The binder covers a patch of short strands and adjoining loops, mixing nonpolar and polar side chains, on a DUF1573 domain-containing protein from Flavobacteriia.

Target sequence: MKIIYTTLALSFFFFLYSCNNSTELELGEKTIIKVNEVFDAGEVMKGKIIEAKFSVKNEGKNPLIIGEVRGSCACTVASKPTEPIQPGDTKEIIAKVNTDKMSSGKISKSVRIVANTEPSVTIVTIKAKIKI

The binder is a nanobody (VHH) that starts from this sequence: QVQLVESGGGLVQPGGSLRLSCAASGFTFDNIWMYWVRQAPGKGPEWLSHMHTNKDSAKYTDSVKGRFTISRDNAKNTLYLQMNSLKPDDTAVYYCVAIALDPDPRWYWGQGTQVTVSS

The predicted pose of the binder on its target:
Amino acid sequence: MKIIYTTLALSFFFFLYSCNNSTELELGEKTIIKVNEVFDAGEVMKGKIIEAKFSVKNEGKNPLIIGEVRGSCACTVASKPTEPIQPGDTKEIIAKVNTDKMSSGKISKSVRIVANTEPSVTIVTIKAKIKI
Amino acid sequence: QVQLVESGGGLVQPGGSLRLSCAASGFTFDNIWMYWVRQAPGKGPEWLSHMHTNKDSAKYTDSVKGRFTISRDNAKNTLYLQMNSLKPDDTAVYYCVAIALDPDPRWYWGQGTQVTVSS
Repeated sequence: MKIIYTTLALSFFFFLYSCNNSTELELGEKTIIKVNEVFDAGEVMKGKIIEAKFSVKNEGKNPLIIGEVRGSCACTVASKPTEPIQPGDTKEIIAKVNTDKMSSGKISKSVRIVANTEPSVTIVTIKAKIKI
Repeated sequence: QVQLVESGGGLVQPGGSLRLSCAASGFTFDNIWMYWVRQAPGKGPEWLSHMHTNKDSAKYTDSVKGRFTISRDNAKNTLYLQMNSLKPDDTAVYYCVAIALDPDPRWYWGQGTQVTVSS
């Protein structure tokens, strides 16, 4: 009877270790993105190209992978990181807004950033006031 | 199906050496970021070393720089970690990780291989 209890204790201990190790490994895939949520270009003459810079910092413990980056209508992505961003590092996303066909007044354009984060989609905004 | 299989772990005395292998199947070593990650009991994951499959860019964390060497054989779809001057603090489960970015980010983890360094 004592030998049976010892065997059960060893099995129970082994089982717990296996479960805990697996759970911790799942957290290693995601990281924490920090980016300026708004780029305010201020007043911009119609026909000018707005160049918006978004500083993307990895504040987590895993590499930050930037996947798809897509701008809304009239907004295009000029460049994005093509390498993993190491913990603590900062890289830039550059988006351009073509104002050629815009009316005077306030505009707001979005940039969607897909990454290994929770949530996986981060949305940042470009604001400007178009002058004729 | 993508699969990563680590091998080469085991028990070794301090100061000894081990060479870990990570055999990949289900994809070709092309435009892939490959990582070695370890996790010791009661500690968080530590990203030790990485390299890209298409360019010379081996990087190391300070704790292993000069002792560990990452390398690859693209013809064999295999990543390696040469571990020299092993210390008890190197005791951990070692994982191979592949990160593919195209068309969407995908992460692939191996099952891990145990490395134990004890006198």

Residues are numbered sequentially along each chain, without an antibody numbering scheme. All structures are computed predictions, and each outcome is scored at the modelled interface rather than measured. Every trial modifies the working design, the best so far, and is compared with it.

Trial 1 makes Thr53→Ile in CDR2 and Pro105→Ile in CDR3, which together are expected to enhance affinity greatly. The starting nanobody cannot be placed reliably on the target, whereas the variant settles with Ile105 against target Ile65. Ile53 makes no consistent contact. The pairing of two aliphatic side chains is the likelier source of the gain, although neither edit is tested alone. Both are carried forward.

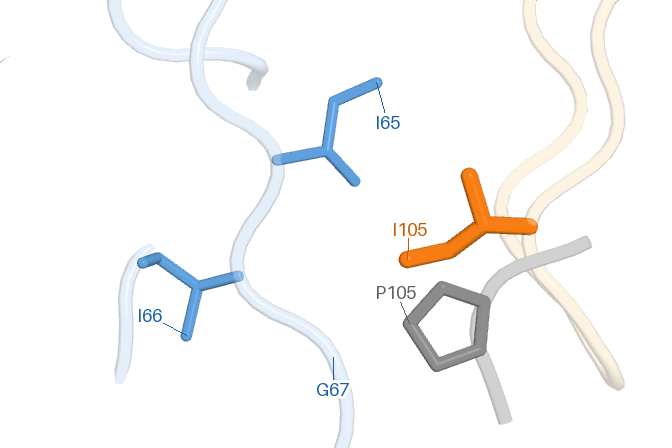
Pro105→Ile near target Ile65, Ile66 and Gly67, with the old side chain gray, the new one orange and target residues blue. These views use one predicted model apiece and draw its polar contacts as dashes; the discussion ignores those that don't recur across predictions.

In trial 2, Leu101→Phe and Ile105→Pro, both in CDR3, are expected to reduce affinity sharply. Each position previously touched only target Ile65; Phe101 now also reaches Thr82, Glu83 and Pro84, and Pro105 reaches Ile66 and Gly67. The binder shifts, gaining polar links to target Lys80 and the Thr82 backbone but losing those to Glu83 and the Lys61 backbone. The new arrangement seems a poor exchange, and the working design stands.

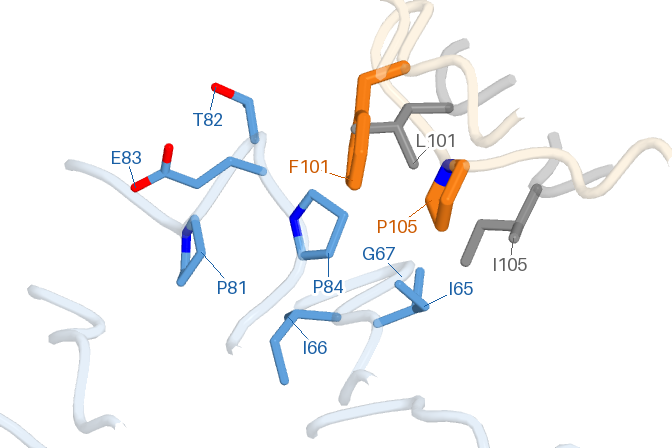
Leu101→Phe and Ile105→Pro beside target Ile65 to Gly67 and Pro81 to Pro84.

Trial 3, Trp107→Phe in CDR3, is expected to enhance affinity. The smaller ring stays against target Glu29 and Ile65 and gives up Pro63. Meanwhile binder Leu101 gains target Gly67, and binder Ile105 gains target Ala115 and Asn116. Trimming the aromatic side chain may let the whole loop sit more snugly. Phe107 joins the working design.

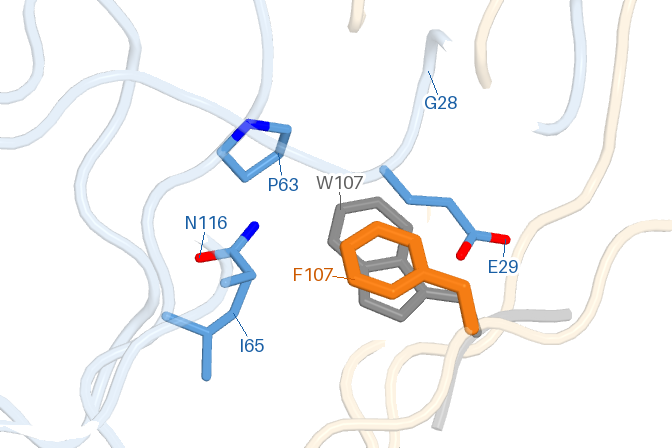
Trp107→Phe among target Glu29, Pro63, Ile65 and Asn116.

Trial 4 pairs Tyr35→Val in CDR1 with Leu101→Met, and a large reduction in affinity is expected. Tyr35 lies against target Pro63 and Pro84 and hydrogen-bonds to Gln86; the short, nonpolar valine does neither. Met101 keeps target Ile65 but not Gly67, and binder Trp109 loses its hydrogen bond to target Glu29. Removing the tyrosine is a plausible cause, though it is not isolated. Neither edit is kept.

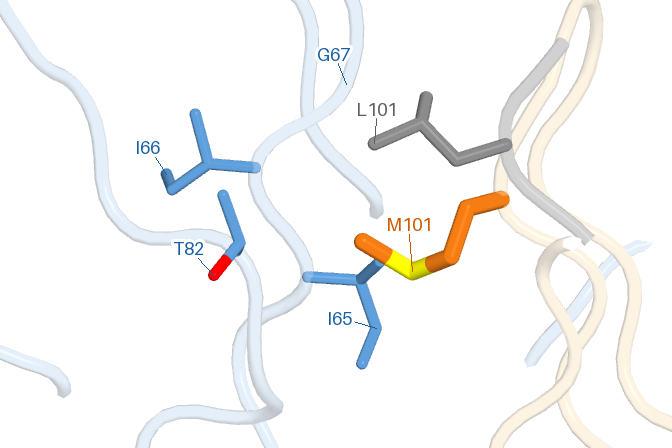
Leu101→Met near target Ile65, Gly67 and Thr82.

His50→Tyr in CDR2 and Ile105→Leu, combined in trial 5, are expected to reduce affinity substantially. Tyrosine touches target Gln86 as histidine does. Leu105 retains target Ile65 and Asn116 but loses Ala115, and binder Leu101 leaves target Gly67. These modest changes do not fully explain so large an effect, and both edits are dropped.

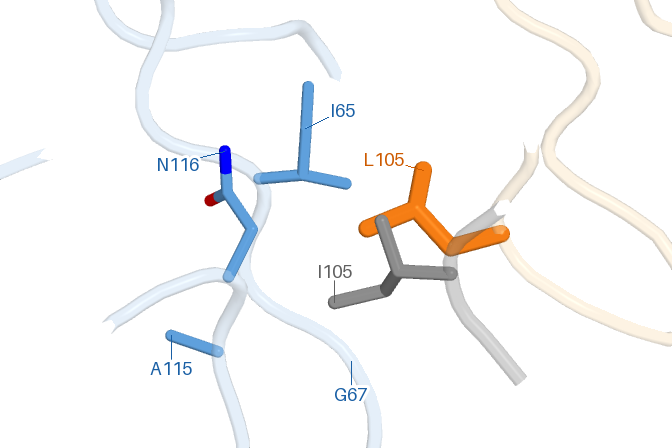
Ile105→Leu with target Ile65, Ala115 and Asn116.

Trial 6 makes His50→Ser alone, which is expected to reduce affinity greatly. Serine loses the contact with target Gln86, and binder Leu101 again parts from target Gly67. With the tyrosine variant also faring badly, histidine's particular size and hydrogen-bonding groups may suit this polar spot. His50 stays.

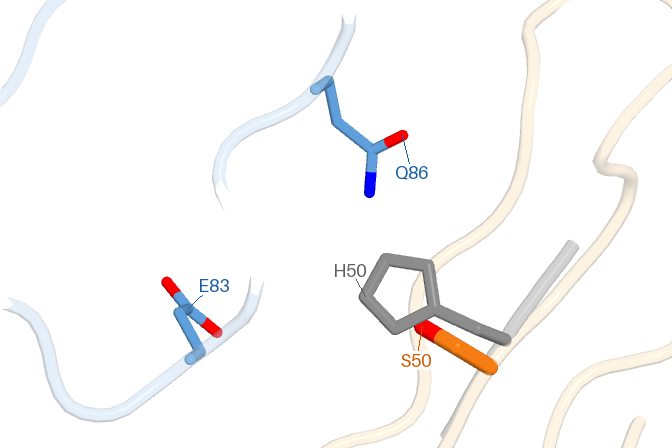
His50→Ser beside target Glu83 and Gln86.

With Ile99→Leu and Phe107→Ile, both in CDR3, trial 7 is expected to reduce affinity severely. In the working design, Ile99 rests on target Pro63 and Ile65, and Phe107 on Glu29 and Ile65. The variant has no dependable binding orientation. Both replacements remain hydrophobic, which suggests that shape matters at one or both positions. Neither is adopted.

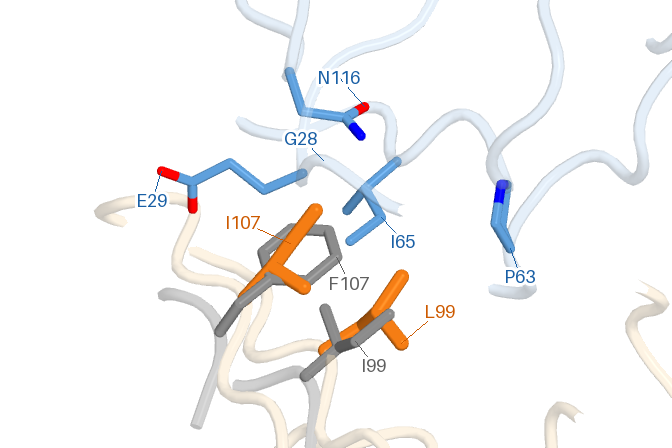
Ile99→Leu and Phe107→Ile around target Glu29, Pro63 and Ile65.

Trial 8 introduces Trp33→Ala in CDR1 and Ile105→Thr, with a steep expected reduction in affinity. Alanine removes the broad ring that covers target Glu83 and Pro84, while threonine brings a hydroxyl to the position that meets target Ile65, Ala115 and Asn116. Either could be costly, but the variant cannot be positioned with confidence, so its contacts are unknown. The edits are discarded.

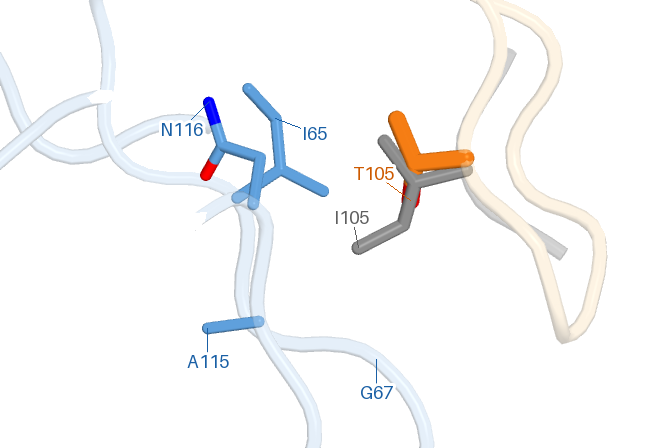
Ile105→Thr, overlaid on the working design's pose, near target Ile65, Ala115 and Asn116.

In trial 9, Tyr35→Trp and Ile105→Met are expected to reduce affinity markedly. Trp35 still covers target Pro63 and Pro84 but, lacking the hydroxyl, makes no hydrogen bond to Gln86. Met105 adds target Val114, and binder Phe107 adds target Asn116. The nanobody also moves, so that its Trp47 and His50 no longer rest on target Asn62 and Gln86, respectively. Extra CDR3 packing apparently cannot repay these losses, and the working design is unchanged.

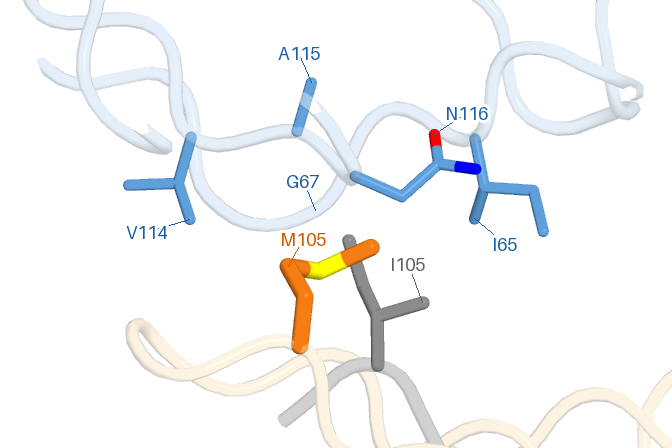
Ile105→Met against target Ile65, Val114, Ala115 and Asn116.

Ile99→Arg, the single edit of trial 10, is expected to reduce affinity greatly. Isoleucine meets the nonpolar target residues Pro63 and Ile65, and with arginine no reliable complex is predicted. A long, charged side chain probably fits this surface poorly and is costly to remove from water. Ile99 is retained.

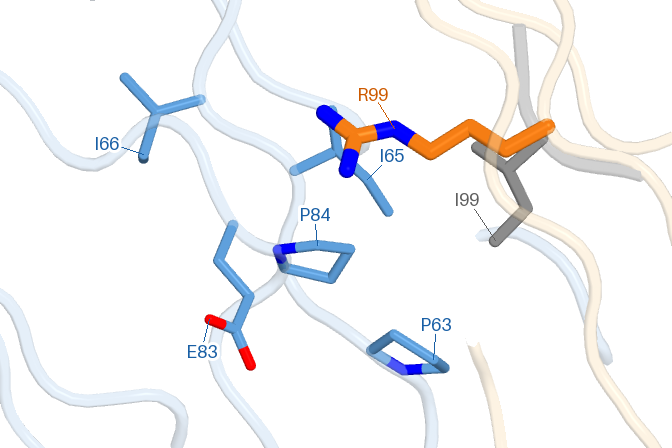
Ile99→Arg, overlaid on the working design's pose, near target Pro63, Ile65, Glu83 and Pro84.

Trial 11 combines Ile105→Leu with Phe107→Leu, and affinity is expected to be much reduced. The original residues share target Ile65 and between them reach Glu29, Ala115 and Asn116; with two leucines, the binder's placement becomes uncertain. Altered branching at 105, loss of the ring at 107, or both may be responsible. Neither edit goes forward.

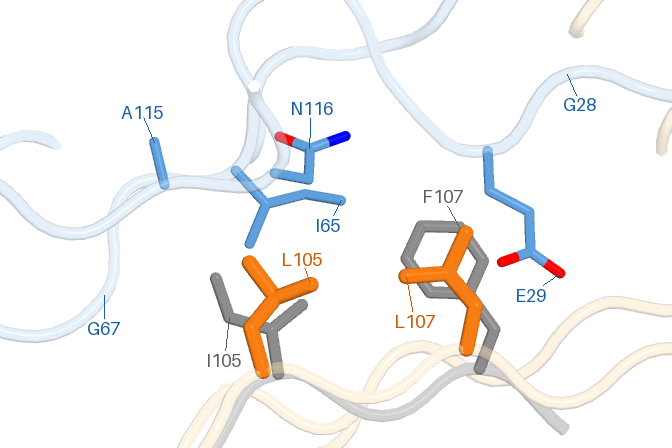
Ile105→Leu and Phe107→Leu with target Glu29, Ile65, Ala115 and Asn116.

For trial 12, Trp33→Met and Leu101→Trp, the expectation is a large reduction in affinity. Met33 still touches target Glu83 and Pro84, and Trp101 keeps Ile65 while losing Gly67. The salt bridge from binder Lys59 to target Glu83 disappears. That loss may contribute, as may a poorer fit of either new side chain. Both edits are set aside.

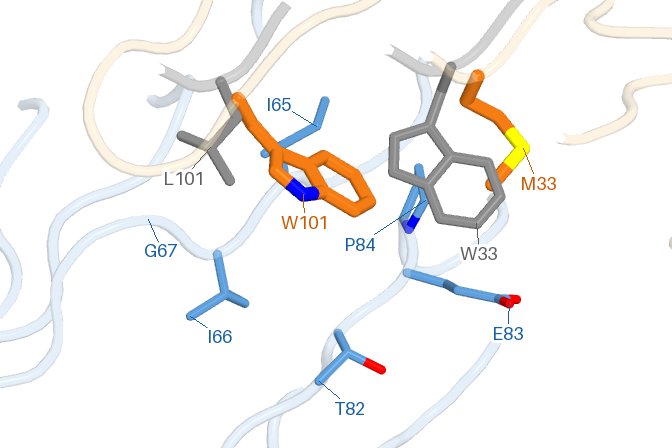
Trp33→Met and Leu101→Trp near target Ile65, Gly67, Glu83 and Pro84.

Trial 13 tests Phe107→Ile by itself, and it is expected to reduce affinity sharply. Without the ring that lies on target Glu29 and Ile65, the model finds no trustworthy placement. This edit alone is thus enough to produce the kind of loss seen in trial 7. A flat aromatic face appears important here, and Phe107 remains.

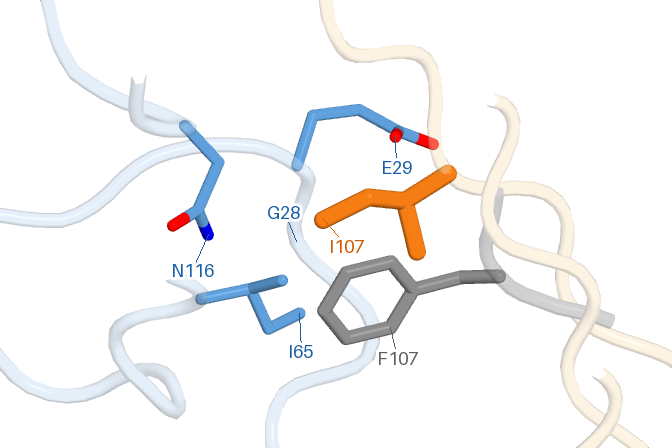
Phe107→Ile beside target Gly28, Glu29, Ile65 and Asn116.

In trial 14, Lys55→Ser in CDR2 and Leu101→Ile are expected to enhance affinity. Neither lysine nor serine at 55 touches the target consistently. Ile101 keeps target Ile65 but not Gly67, and binder Ile105 loses target Asn116. The contacts do not explain the gain, and it cannot be assigned to either edit. Both enter the working design.

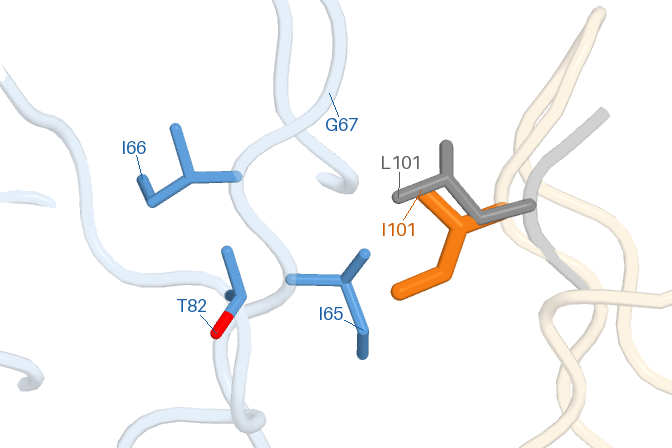
Leu101→Ile near target Ile65, Gly67 and Thr82.

Trial 15, Ile99→Thr, is expected to reduce affinity substantially. Threonine touches target Ile65 just as isoleucine does, and binder Ile105 even regains target Asn116. The likely cost is a smaller, more polar side chain against a hydrophobic partner, consistent with the poor result for arginine. The edit is not kept.

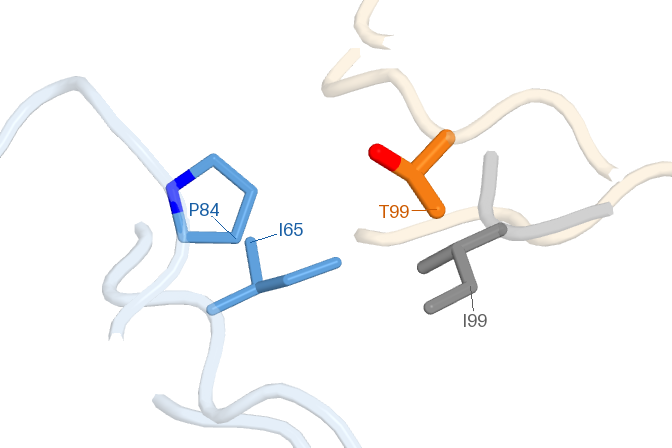
Ile99→Thr with target Ile65 and Pro84.

The best design overall comes from trial 14 and carries Thr53→Ile, Lys55→Ser, Leu101→Ile, Pro105→Ile and Trp107→Phe. Its interface is confidently modelled, and its expected affinity is far above that of the start.

Final sequence: QVQLVESGGGLVQPGGSLRLSCAASGFTFDNIWMYWVRQAPGKGPEWLSHMHINSDSAKYTDSVKGRFTISRDNAKNTLYLQMNSLKPDDTAVYYCVAIAIDPDIRFYWGQGTQVTVSS

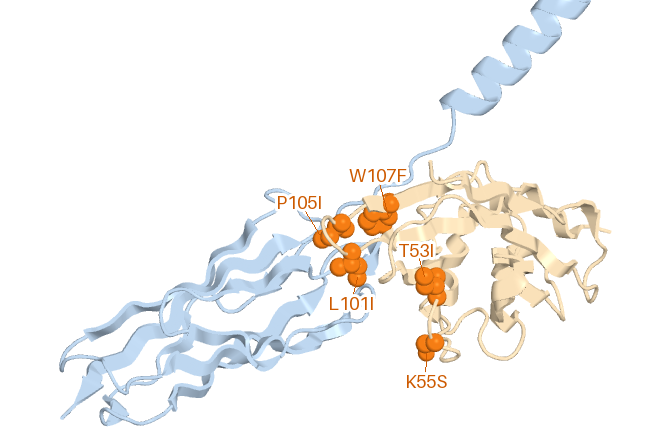
The final complex, with the target pale blue, the binder pale orange and side chains that differ from the start as orange spheres.

Against this target, the predictions favor a hydrophobic CDR3 cluster around target Ile65: isoleucines at binder positions 99, 101 and 105, and phenylalanine at 107. Beside it, they favor keeping binder Trp33 and Tyr35, whose rings lie on target Pro84 while they hydrogen-bond to the target's Thr82 backbone and Gln86, respectively. Binder His50 and Lys59 hold target Glu83 through a hydrogen bond and a salt bridge. The framework also contributes, though no trial edits it: Gln39, Pro45, Tyr95 and Trp109 surround target Leu27, and Trp47 meets target Asn62 and Pro63. The predictions disfavor polar or charged residues at binder position 99, aliphatic residues at 107 and serine at 50. On the weaker evidence of paired edits, they also disfavor aromatic bulk at 101 and replacement of Trp33, Tyr35 or Ile105, even when the substitute touches more of the target.